# A Nanobody on the Strand Face of an AbrB Family Regulator

The surface in question is a mixed one. Tryptophans and aliphatic side chains from several strands form a greasy patch, lysines line one side of it, and a neighboring loop offers polar backbone. The target is an AbrB family transcriptional regulator from Pseudomonas sp. TTU2014-080ASC, possibly a single domain of it, and the binder is a nanobody. Structures and outcomes alike are computed, not measured: each effect comes from comparing a structure prediction model's interface scores for the two designs.

Target sequence: MATPKWKPKLNRDGVVVPQCWVTDSGYTVARVFLPEPVLMITRPGGAEAFAYTPDAGEACALIVADLEACVAKDGVE

Starting nanobody sequence: EVQLQESGGGLVQAGGSLRLSCAASGSSISDYAMGWYRQAPGKQREVVAVIDDDGDPYYVDSVKGRFTISRDNAKNTVYLQMNSLKPEDTAVYYCNVDDPGTVYGEEWGKGTLVTVSS

Computed backbone of the complex, before any changes:
């Protein structure tokens, strides 16, 4: 599974939201402070974060693994 | 590894125009979103514009309609056309890959200074 492709997160007016990205698969990654900076990851359409990590490489790995789990569950087509 | 060099900055009067260039080497930028960022004295570095790998541009509100980001993947280069410049656009402008690991990393170039006089 390739590295996620990143696009900027936009607000409802189409303006860039600083420190936020969306993957081509619909995951949102945002830098938040708790109180140290971490990346907060949200699934497509999700209301709450499914993971937090200070490491961008781990964020990518978590997204890839989550996608593979979804495909493997019912993904024969 | 991608190495980036910004150029095109200078002194310009309000209402003027400048075109910034970001020349990449070491690797192709064609698969990456690329961004322009700026840092005014005493302020944090802020995103100005992003162009994704499909070539779709995005802007912060303060530059929308005045700045145009573009890319030429054949030349491995990103541009920022800045029109109707205002004194508040004065900053050092930087180019980088626009992803979470890079934006929060240490790998920023020297940038190119844009000074807009009133």
């Amino acid at each position: 599974m390739a590295t996620p492709k990143w696009k900027p997160k936009l607000n409802r007016d189409g303006v860039v939201v600083p420190q936020c990205w969306v993957t081509d698969s619909g995951y949102t990654v945002a830098r938040v402070f708790l109180p140290e900076p971490v990346l907060m990851i949200t699934r497509p359409g999700g209301a709450e974060a499914f993971a937090y990590t200070p490491d961008a490489g781990e964020a990518c790995a978590l997204i890839v693994a989550d996608l593979e789990a979804c495909v493997a569950k019912d993904g024969v087509e | 590894e991608v190495q980036l060099q910004e150029s095109g900055g200078g002194l310009v009067q309000a209402g003027g125009s400048l075109r910034l260039s970001c020349a990449a080497s070491g690797s192709s930028i064609s698969d990456y979103a690329m961004g322009w960022y700026r840092q005014a004295p005493g302020k944090q570095r802020e995103v100005v514009a992003v162009i994704d790998d499909d070539g779709d541009p995005y802007y912060v509100d303060s530059v929308k309609g005045r700045f145009t980001i573009s890319r030429d993947n054949a030349k491995n280069t990103v541009y920022l056309q800045m029109n109707s410049l205002k004194p508040e656009d004065t900053a050092v402008y930087y180019c980088n890959v626009d992803d979470p690991g890079t934006v929060y990393g240490e790998e920023w170039g020297k940038g190119t200074l844009v000074t807009v006089s009133s």

Numbering runs sequentially along each chain. In the starting model, three CDR2 acids of the binder face target lysines: D52 and D54 pair with K7, and D53 with K5. Binder V50 and Y58 cover target P8, and Y58 also reaches L10, while the backbone of Y59 hydrogen-bonds to that of V16. In CDR3, binder P100 sits among target W6, W21, V29 and L39. Beside it, D98 hydrogen-bonds to W21, D99 rests against W6, and Y104 spreads over Q19, W21, R31 and L39. The starting design is the first parent sequence.

## 1. D53G and P100G

This design combines the CDR2 mutation D53G with the CDR3 mutation P100G, and it ranks worse than the parent sequence, which is kept. In the parent, D53 pairs with target K5 and P100 fills the patch around W6 and W21. The new complex is not placed with confidence. Glycine has no side chain to supply either charge or greasy surface, which probably matters here, though the two losses cannot be separated.

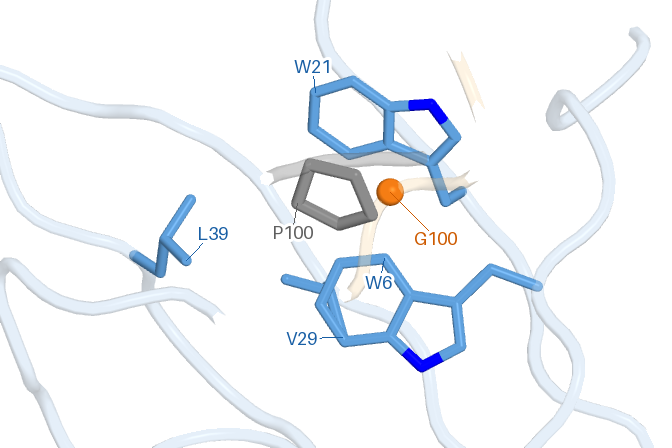
Close-up of P100G, with the old side chain in gray, the new one in orange and target residues W6, W21, V29 and L39 in blue. The close-ups each come from a single predicted structure, whose polar contacts are dashed; the text goes by what most predictions agree on, which may be fewer bonds.

## 2. P100I and G101A

P100I and G101A, neighbors in CDR3, are together predicted to be harmful, so the parent sequence is unchanged. P100 touches W6, W21, V29 and L39, while G101 only grazes target A56. The model finds no reliable placement for the pair. Isoleucine is as greasy as proline, so lost hydrophobicity is an unlikely cause; its different shape may be one.

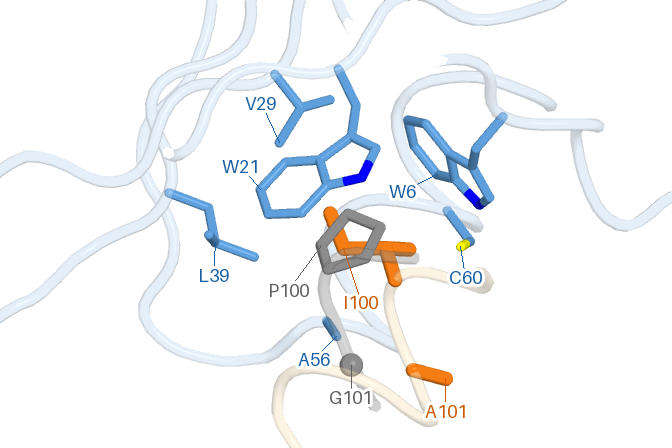
Close-up of P100I and G101A, with target residues W6, W21, V29, L39, A56 and C60.

## 3. V50S and Y59F

In CDR2, V50S and Y59F are introduced together. The design ranks worse, and the starting design remains the parent. V50 lies against target P8, and serine, smaller and more polar, is probably a poorer partner for it. Y59 meets V16 through backbone alone, so its listed contact does not explain why losing a hydroxyl would matter. The predicted pose is uncertain.

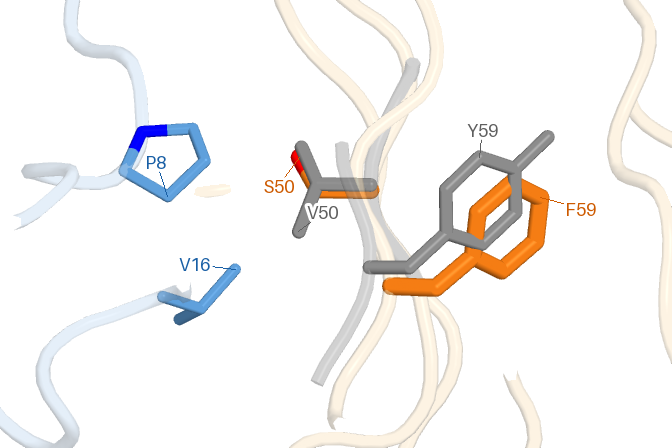
Close-up of Y59F and V50S, with target residues P8 and V16.

## 4. V50L and D98L

V50L in CDR2 and D98L in CDR3 are predicted to be harmful as a pair, and the parent sequence stands. V50 covers P8; D98 hydrogen-bonds to W21 and also rests against it. The modelled complex loses its confident arrangement. A leucine side chain cannot hydrogen-bond, a likely cost at position 98, but the larger side chain at position 50 may contribute too.

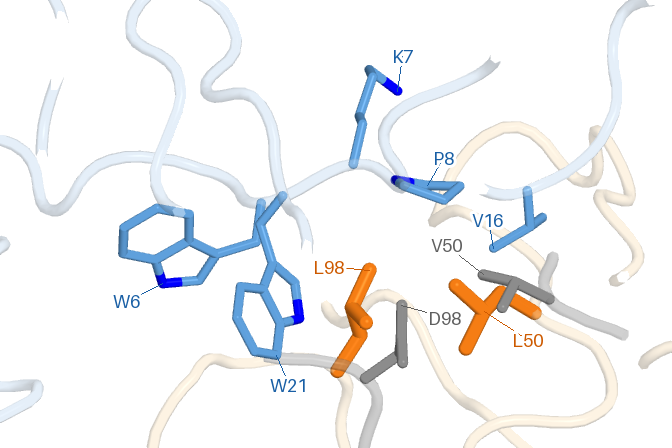
Close-up of D98L and V50L, with target residues W6, K7, P8, V16 and W21.

## 5. D54Y and Y58E

The next design carries D54Y and Y58E, both in CDR2. It ranks worse than the parent sequence, which carries on. D54 forms a salt bridge with target K7, and Y58 covers P8 and L10. The exchange removes a charge facing a lysine and puts one against greasy residues, a plausible mismatch on both counts. No dependable pose emerges from the prediction.

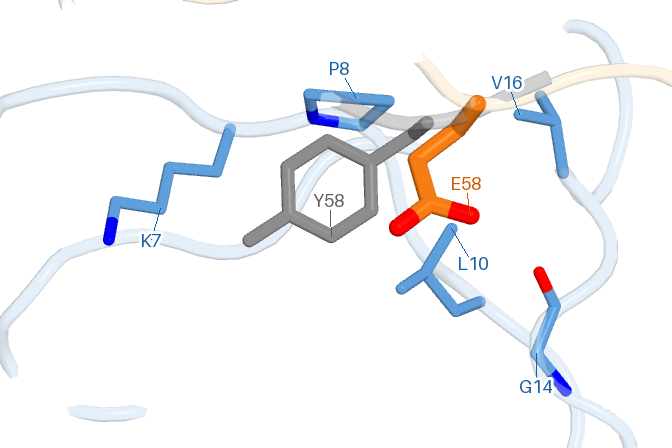
Close-up of Y58E, with target residues K7, P8, L10, G14 and V16.

## 6. Y58F and P100F

Y58F and P100F join CDR2 and CDR3 changes, and the combination is predicted to be harmful; the parent is retained. Y58 lies over P8 and L10, and P100 sits among W6, W21, V29 and L39. Phenylalanine is hydrophobic but much bulkier than proline, so crowding at position 100 is a reasonable suspicion. The model's placement is too uncertain to confirm it.

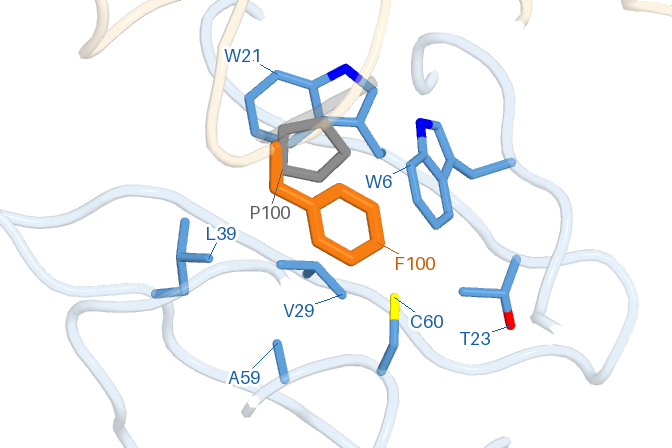
Close-up of P100F, with target residues W6, W21, T23, V29, L39, A59 and C60.

## 7. Y58R and Y59H

With Y58R and Y59H side by side in CDR2, the design ranks worse, and the parent sequence does not change. The tyrosine at 58 covers P8 and L10, while residue 59 pairs with V16 through backbone. Arginine brings a positive charge to greasy residues close to target K7, which is probably unwelcome. The interface is no longer predicted with confidence.

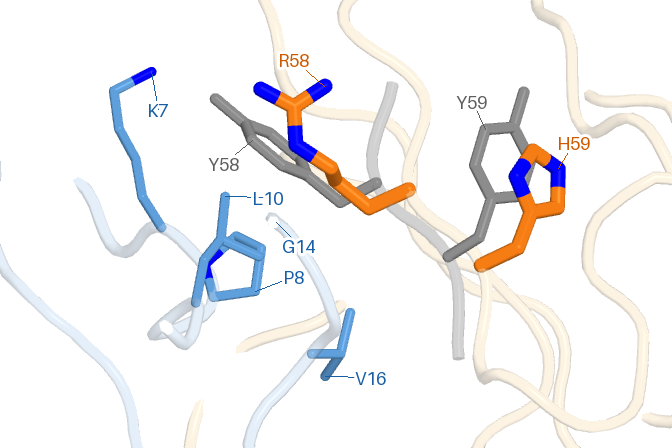
Close-up of Y58R and Y59H, with target residues K7, P8, L10, G14 and V16.

## 8. V50N and Y58F

V50N and Y58F alter two CDR2 residues that both touch target P8. Together they are predicted to be harmful, leaving the parent as it was. Asparagine is polar where valine offered P8 a greasy surface, a likely weakness. Y58F keeps the ring and loses the hydroxyl, and its share in the result is unclear, as is the modelled pose.

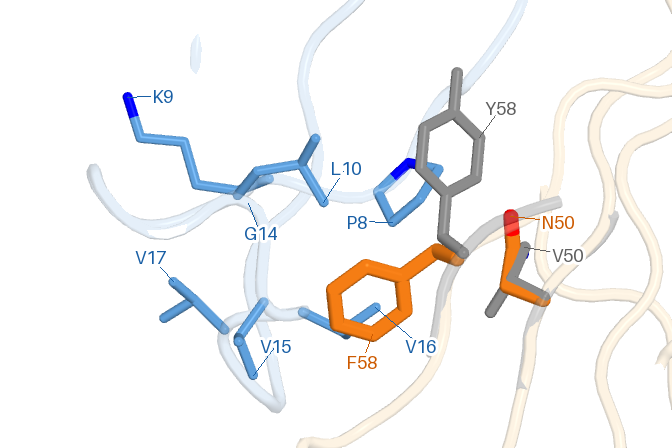
Close-up of Y58F and V50N, the variant laid onto the earlier design's pose, with target residues P8, K9, L10, G14, V15, V16 and V17.

## 9. D52Y and Y58F

Here D52Y accompanies Y58F, again within CDR2. The design ranks worse, so the starting design is still the parent. D52 forms a salt bridge with target K7, and a neutral tyrosine cannot replace that charge, which may account for part of the loss. Y58, over P8 and L10, changes at the same time, and the prediction gives no trustworthy new contacts for either.

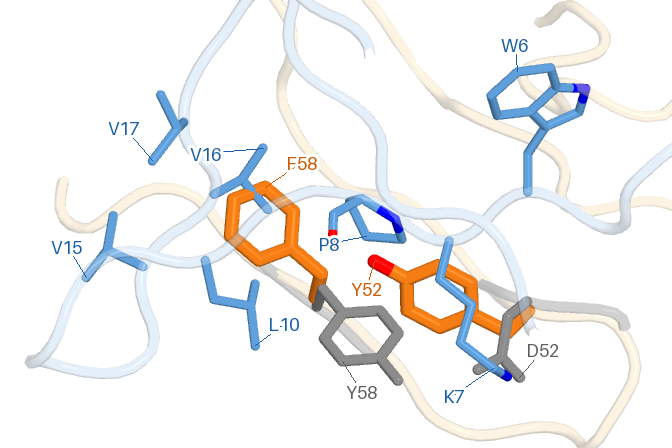
Close-up of Y58F and D52Y, the variant laid onto the earlier design's pose, with target residues W6, K7, P8, L10, V15, V16 and V17.

## 10. A33S and Y58N

A33S in CDR1 and Y58N in CDR2 are together predicted to be helpful, and this design becomes the new parent sequence. A33 merely brushes W6, whereas the S33 side chain hydrogen-bonds to the W6 backbone. N58 gives up P8 but stays against L10 and hydrogen-bonds to the backbone of G14. Framework residue V47 also gains contact with V16. Small polar side chains probably suit the exposed backbone here, though the two mutations are not separated.

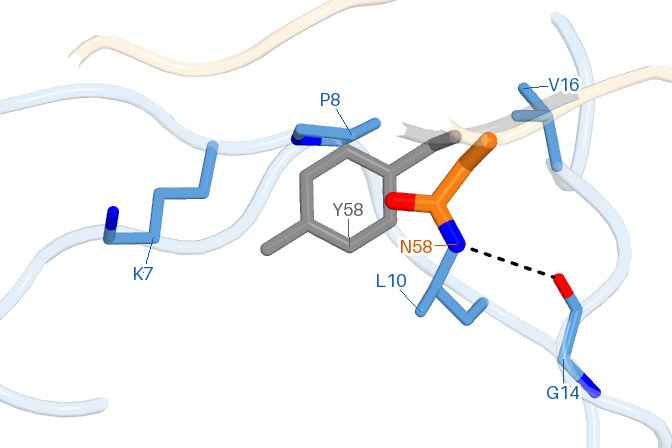
Close-up of Y58N, with target residues K7, P8, L10, G14 and V16.

## 11. D31E and D54W

D31E in CDR1 and D54W in CDR2 are added to the new parent. The result ranks worse and is not carried forward. E31 keeps the acid's charge and its slight contact with K5. D54, by contrast, has a salt bridge with K7, and W54 holds no lasting contact with the target. Loss of that charge pairing is the likelier cause, but the pair was not split.

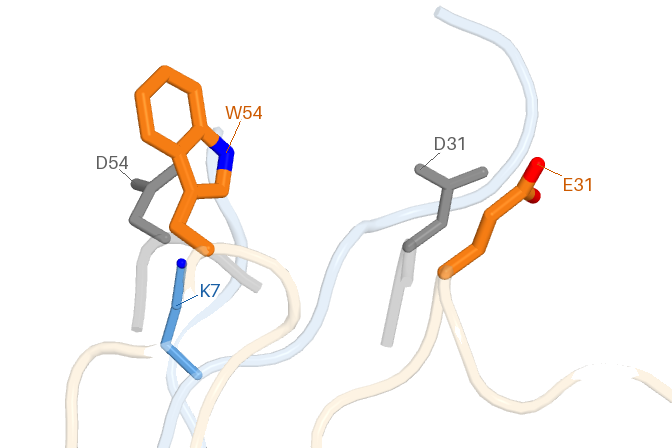
Close-up of D54W and D31E, with target residue K7.

## 12. D99S and G101A

Two CDR3 mutations, D99S and G101A, are predicted to be strongly helpful, and their design becomes the parent sequence. S99 still rests against W6, and A101 still only grazes A56. D98 now lies against W21 as well as hydrogen-bonding to it. Removing an acid's charge beside a tryptophan may help, but such modest contact changes do not fully explain so large a gain.

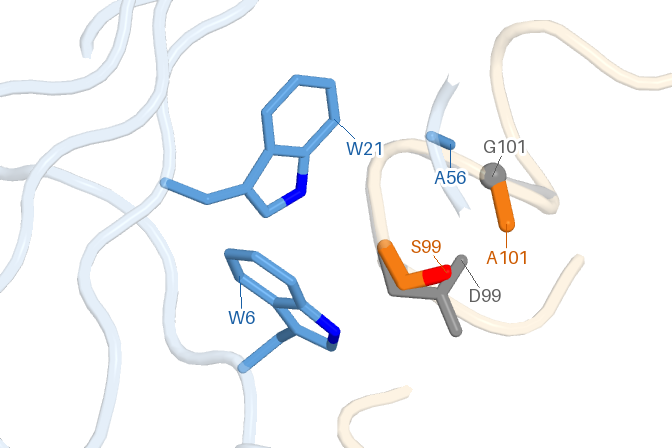
Close-up of D99S and G101A, with target residues W6, W21 and A56.

## 13. Y59I and S99K

Y59I in CDR2 and S99K in CDR3 make a design that ranks far worse; the parent sequence stays. Residue 59 pairs with V16 through backbone, and S99 sits against W6. Lysine places a long, positively charged side chain on a target surface that already carries K5 and K7, a probable source of trouble. The complex is not confidently modelled, and isoleucine's part remains open.

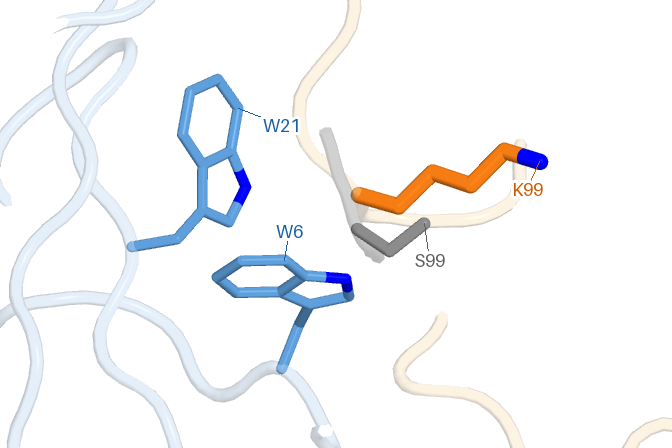
Close-up of S99K, with target residues W6 and W21.

## 14. S33Y and P100I

S33Y in CDR1 is tested alongside P100I in CDR3, and the pair is predicted to be severely harmful. The parent is kept. S33 hydrogen-bonds to the W6 backbone, and P100 touches W6, W21 and V29. Tyrosine is far larger than serine and may not fit the same space, while isoleucine again replaces proline without a confident pose.

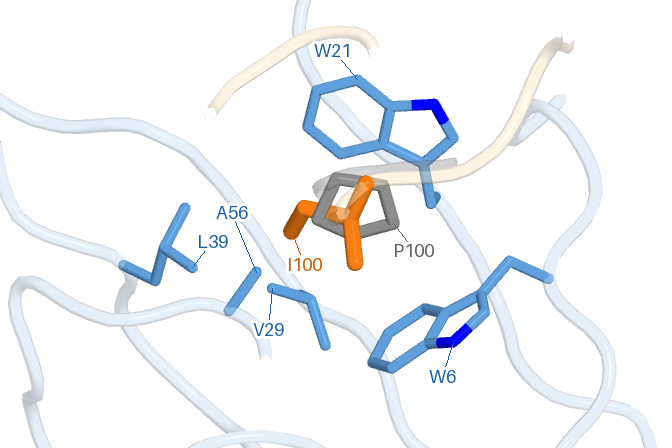
Close-up of P100I, with target residues W6, W21, V29, L39 and A56.

## 15. N58Y and Y104D

N58Y returns the starting tyrosine to CDR2, and Y104D changes CDR3. The design ranks far worse, so the parent sequence holds. Y58 regains P8 and keeps L10 but gives up the hydrogen bond to G14. D104 forms a salt bridge with R31 yet loses Q19, W21 and L39, and D98 no longer rests against W21. The new charge pair evidently does not compensate in the prediction.

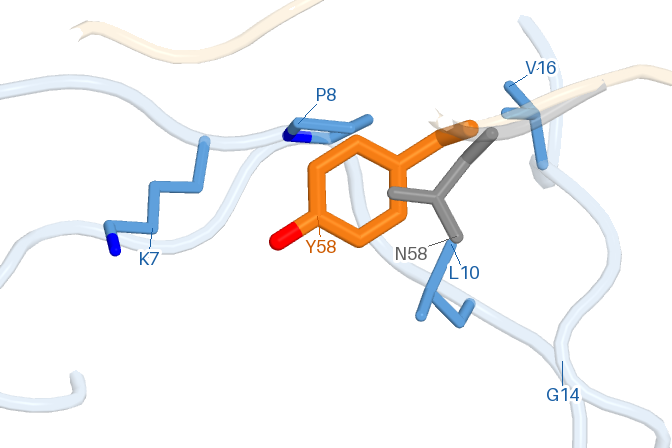
Close-up of N58Y, with target residues K7, P8, L10, G14 and V16.

## 16. Y59S and Y104G

Y59S in CDR2 and Y104G in CDR3 are together predicted to be helpful, and the design becomes the parent sequence. S59 keeps the backbone pairing with V16. G104 barely meets R31, giving up Q19, W21 and L39, and D98 loses its packing against W21. In return, V50 reaches V16, and P100 gains L39 and a hydrogen bond from its backbone to R31. These gains may outweigh the losses, but the contacts alone do not settle it.

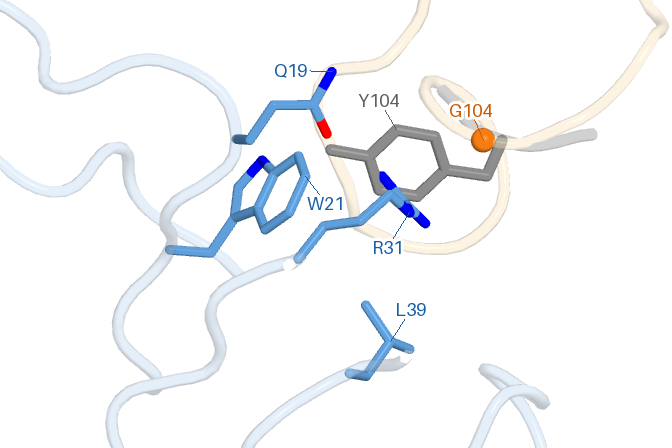
Close-up of Y104G, with target residues Q19, W21, R31 and L39.

## 17. S33A and D98G

S33A in CDR1 and D98G in CDR3 produce a design that ranks far worse, leaving the parent unchanged. S33 hydrogen-bonds to the W6 backbone and D98 to W21. Neither replacement has a side chain able to do so, which is a likely reason for the fall, and the predicted pose becomes unreliable.

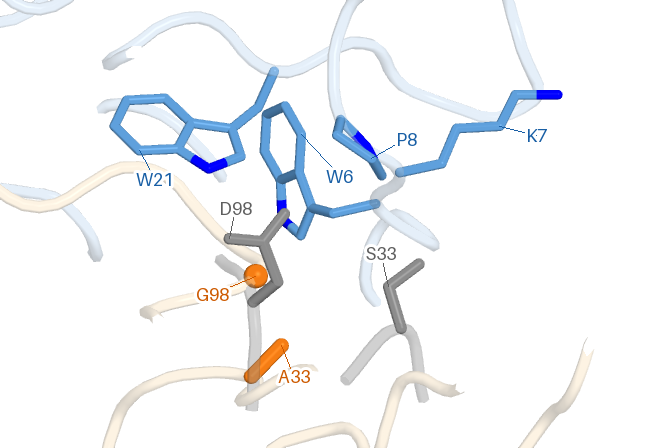
Close-up of D98G and S33A, with target residues W6, K7, P8 and W21.

## 18. S99Y and P100Y

S99Y and P100Y place two tyrosines side by side in CDR3. They are predicted to be severely harmful, and the parent is retained. S99 rests against W6; P100 covers W6, W21, V29 and L39 and hydrogen-bonds to R31 through its backbone. Two bulky side chains probably crowd this patch, although no confident pose shows how.

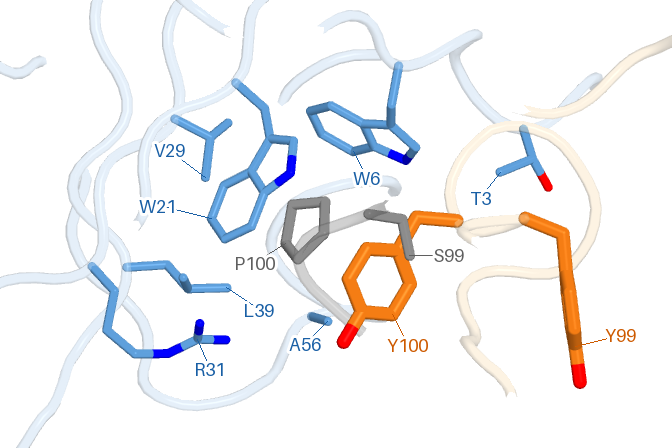
Close-up of P100Y and S99Y, the variant laid onto the earlier design's pose, with target residues T3, W6, W21, V29, R31, L39 and A56.

## The resulting design

The best design overall is the one carrying A33S, Y58N, Y59S, D99S, G101A and Y104G. It ranks far better than the starting design, and its interface is confidently predicted. D53 now pairs with both K5 and K7, and the side chain of framework K64 hydrogen-bonds to the D13 backbone.

Final nanobody sequence: EVQLQESGGGLVQAGGSLRLSCAASGSSISDYSMGWYRQAPGKQREVVAVIDDDGDPNSVDSVKGRFTISRDNAKNTVYLQMNSLKPEDTAVYYCNVDSPATVGGEEWGKGTLVTVSS

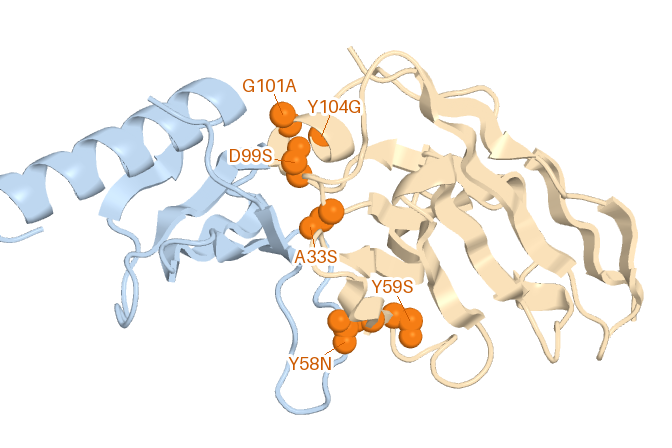
The whole final complex, with the target in pale blue, the binder in pale orange and the side chains that differ from the start as orange spheres.

## What this target wants from a binder

The predictions favor acids at binder positions 52, 53 and 54, facing target K5 and K7; every neutral replacement tried there ranks worse, though always with a companion mutation. Proline at 100 has the most consistent support: glycine, isoleucine, phenylalanine and tyrosine all fail on the W6 and W21 patch, alongside varied partners. Valine at 50 suits P8 and V16 better than serine, asparagine or leucine in the pairs tested, and aspartate at 98 seems worth keeping for its hydrogen bond to W21.

Small polar side chains are favored near exposed backbone: serine at 33 for W6 and asparagine at 58 for G14. Serine is also accepted at 59, where backbone does the pairing, and at 99, beside W6. At 104, glycine outranks tyrosine in its pairing, so broad contact is not always rewarded. What to avoid is bulk or positive charge beside W6, and the loss of acids facing the lysines. Because mutations came in pairs, these remain expectations about combinations, not proven effects of single residues.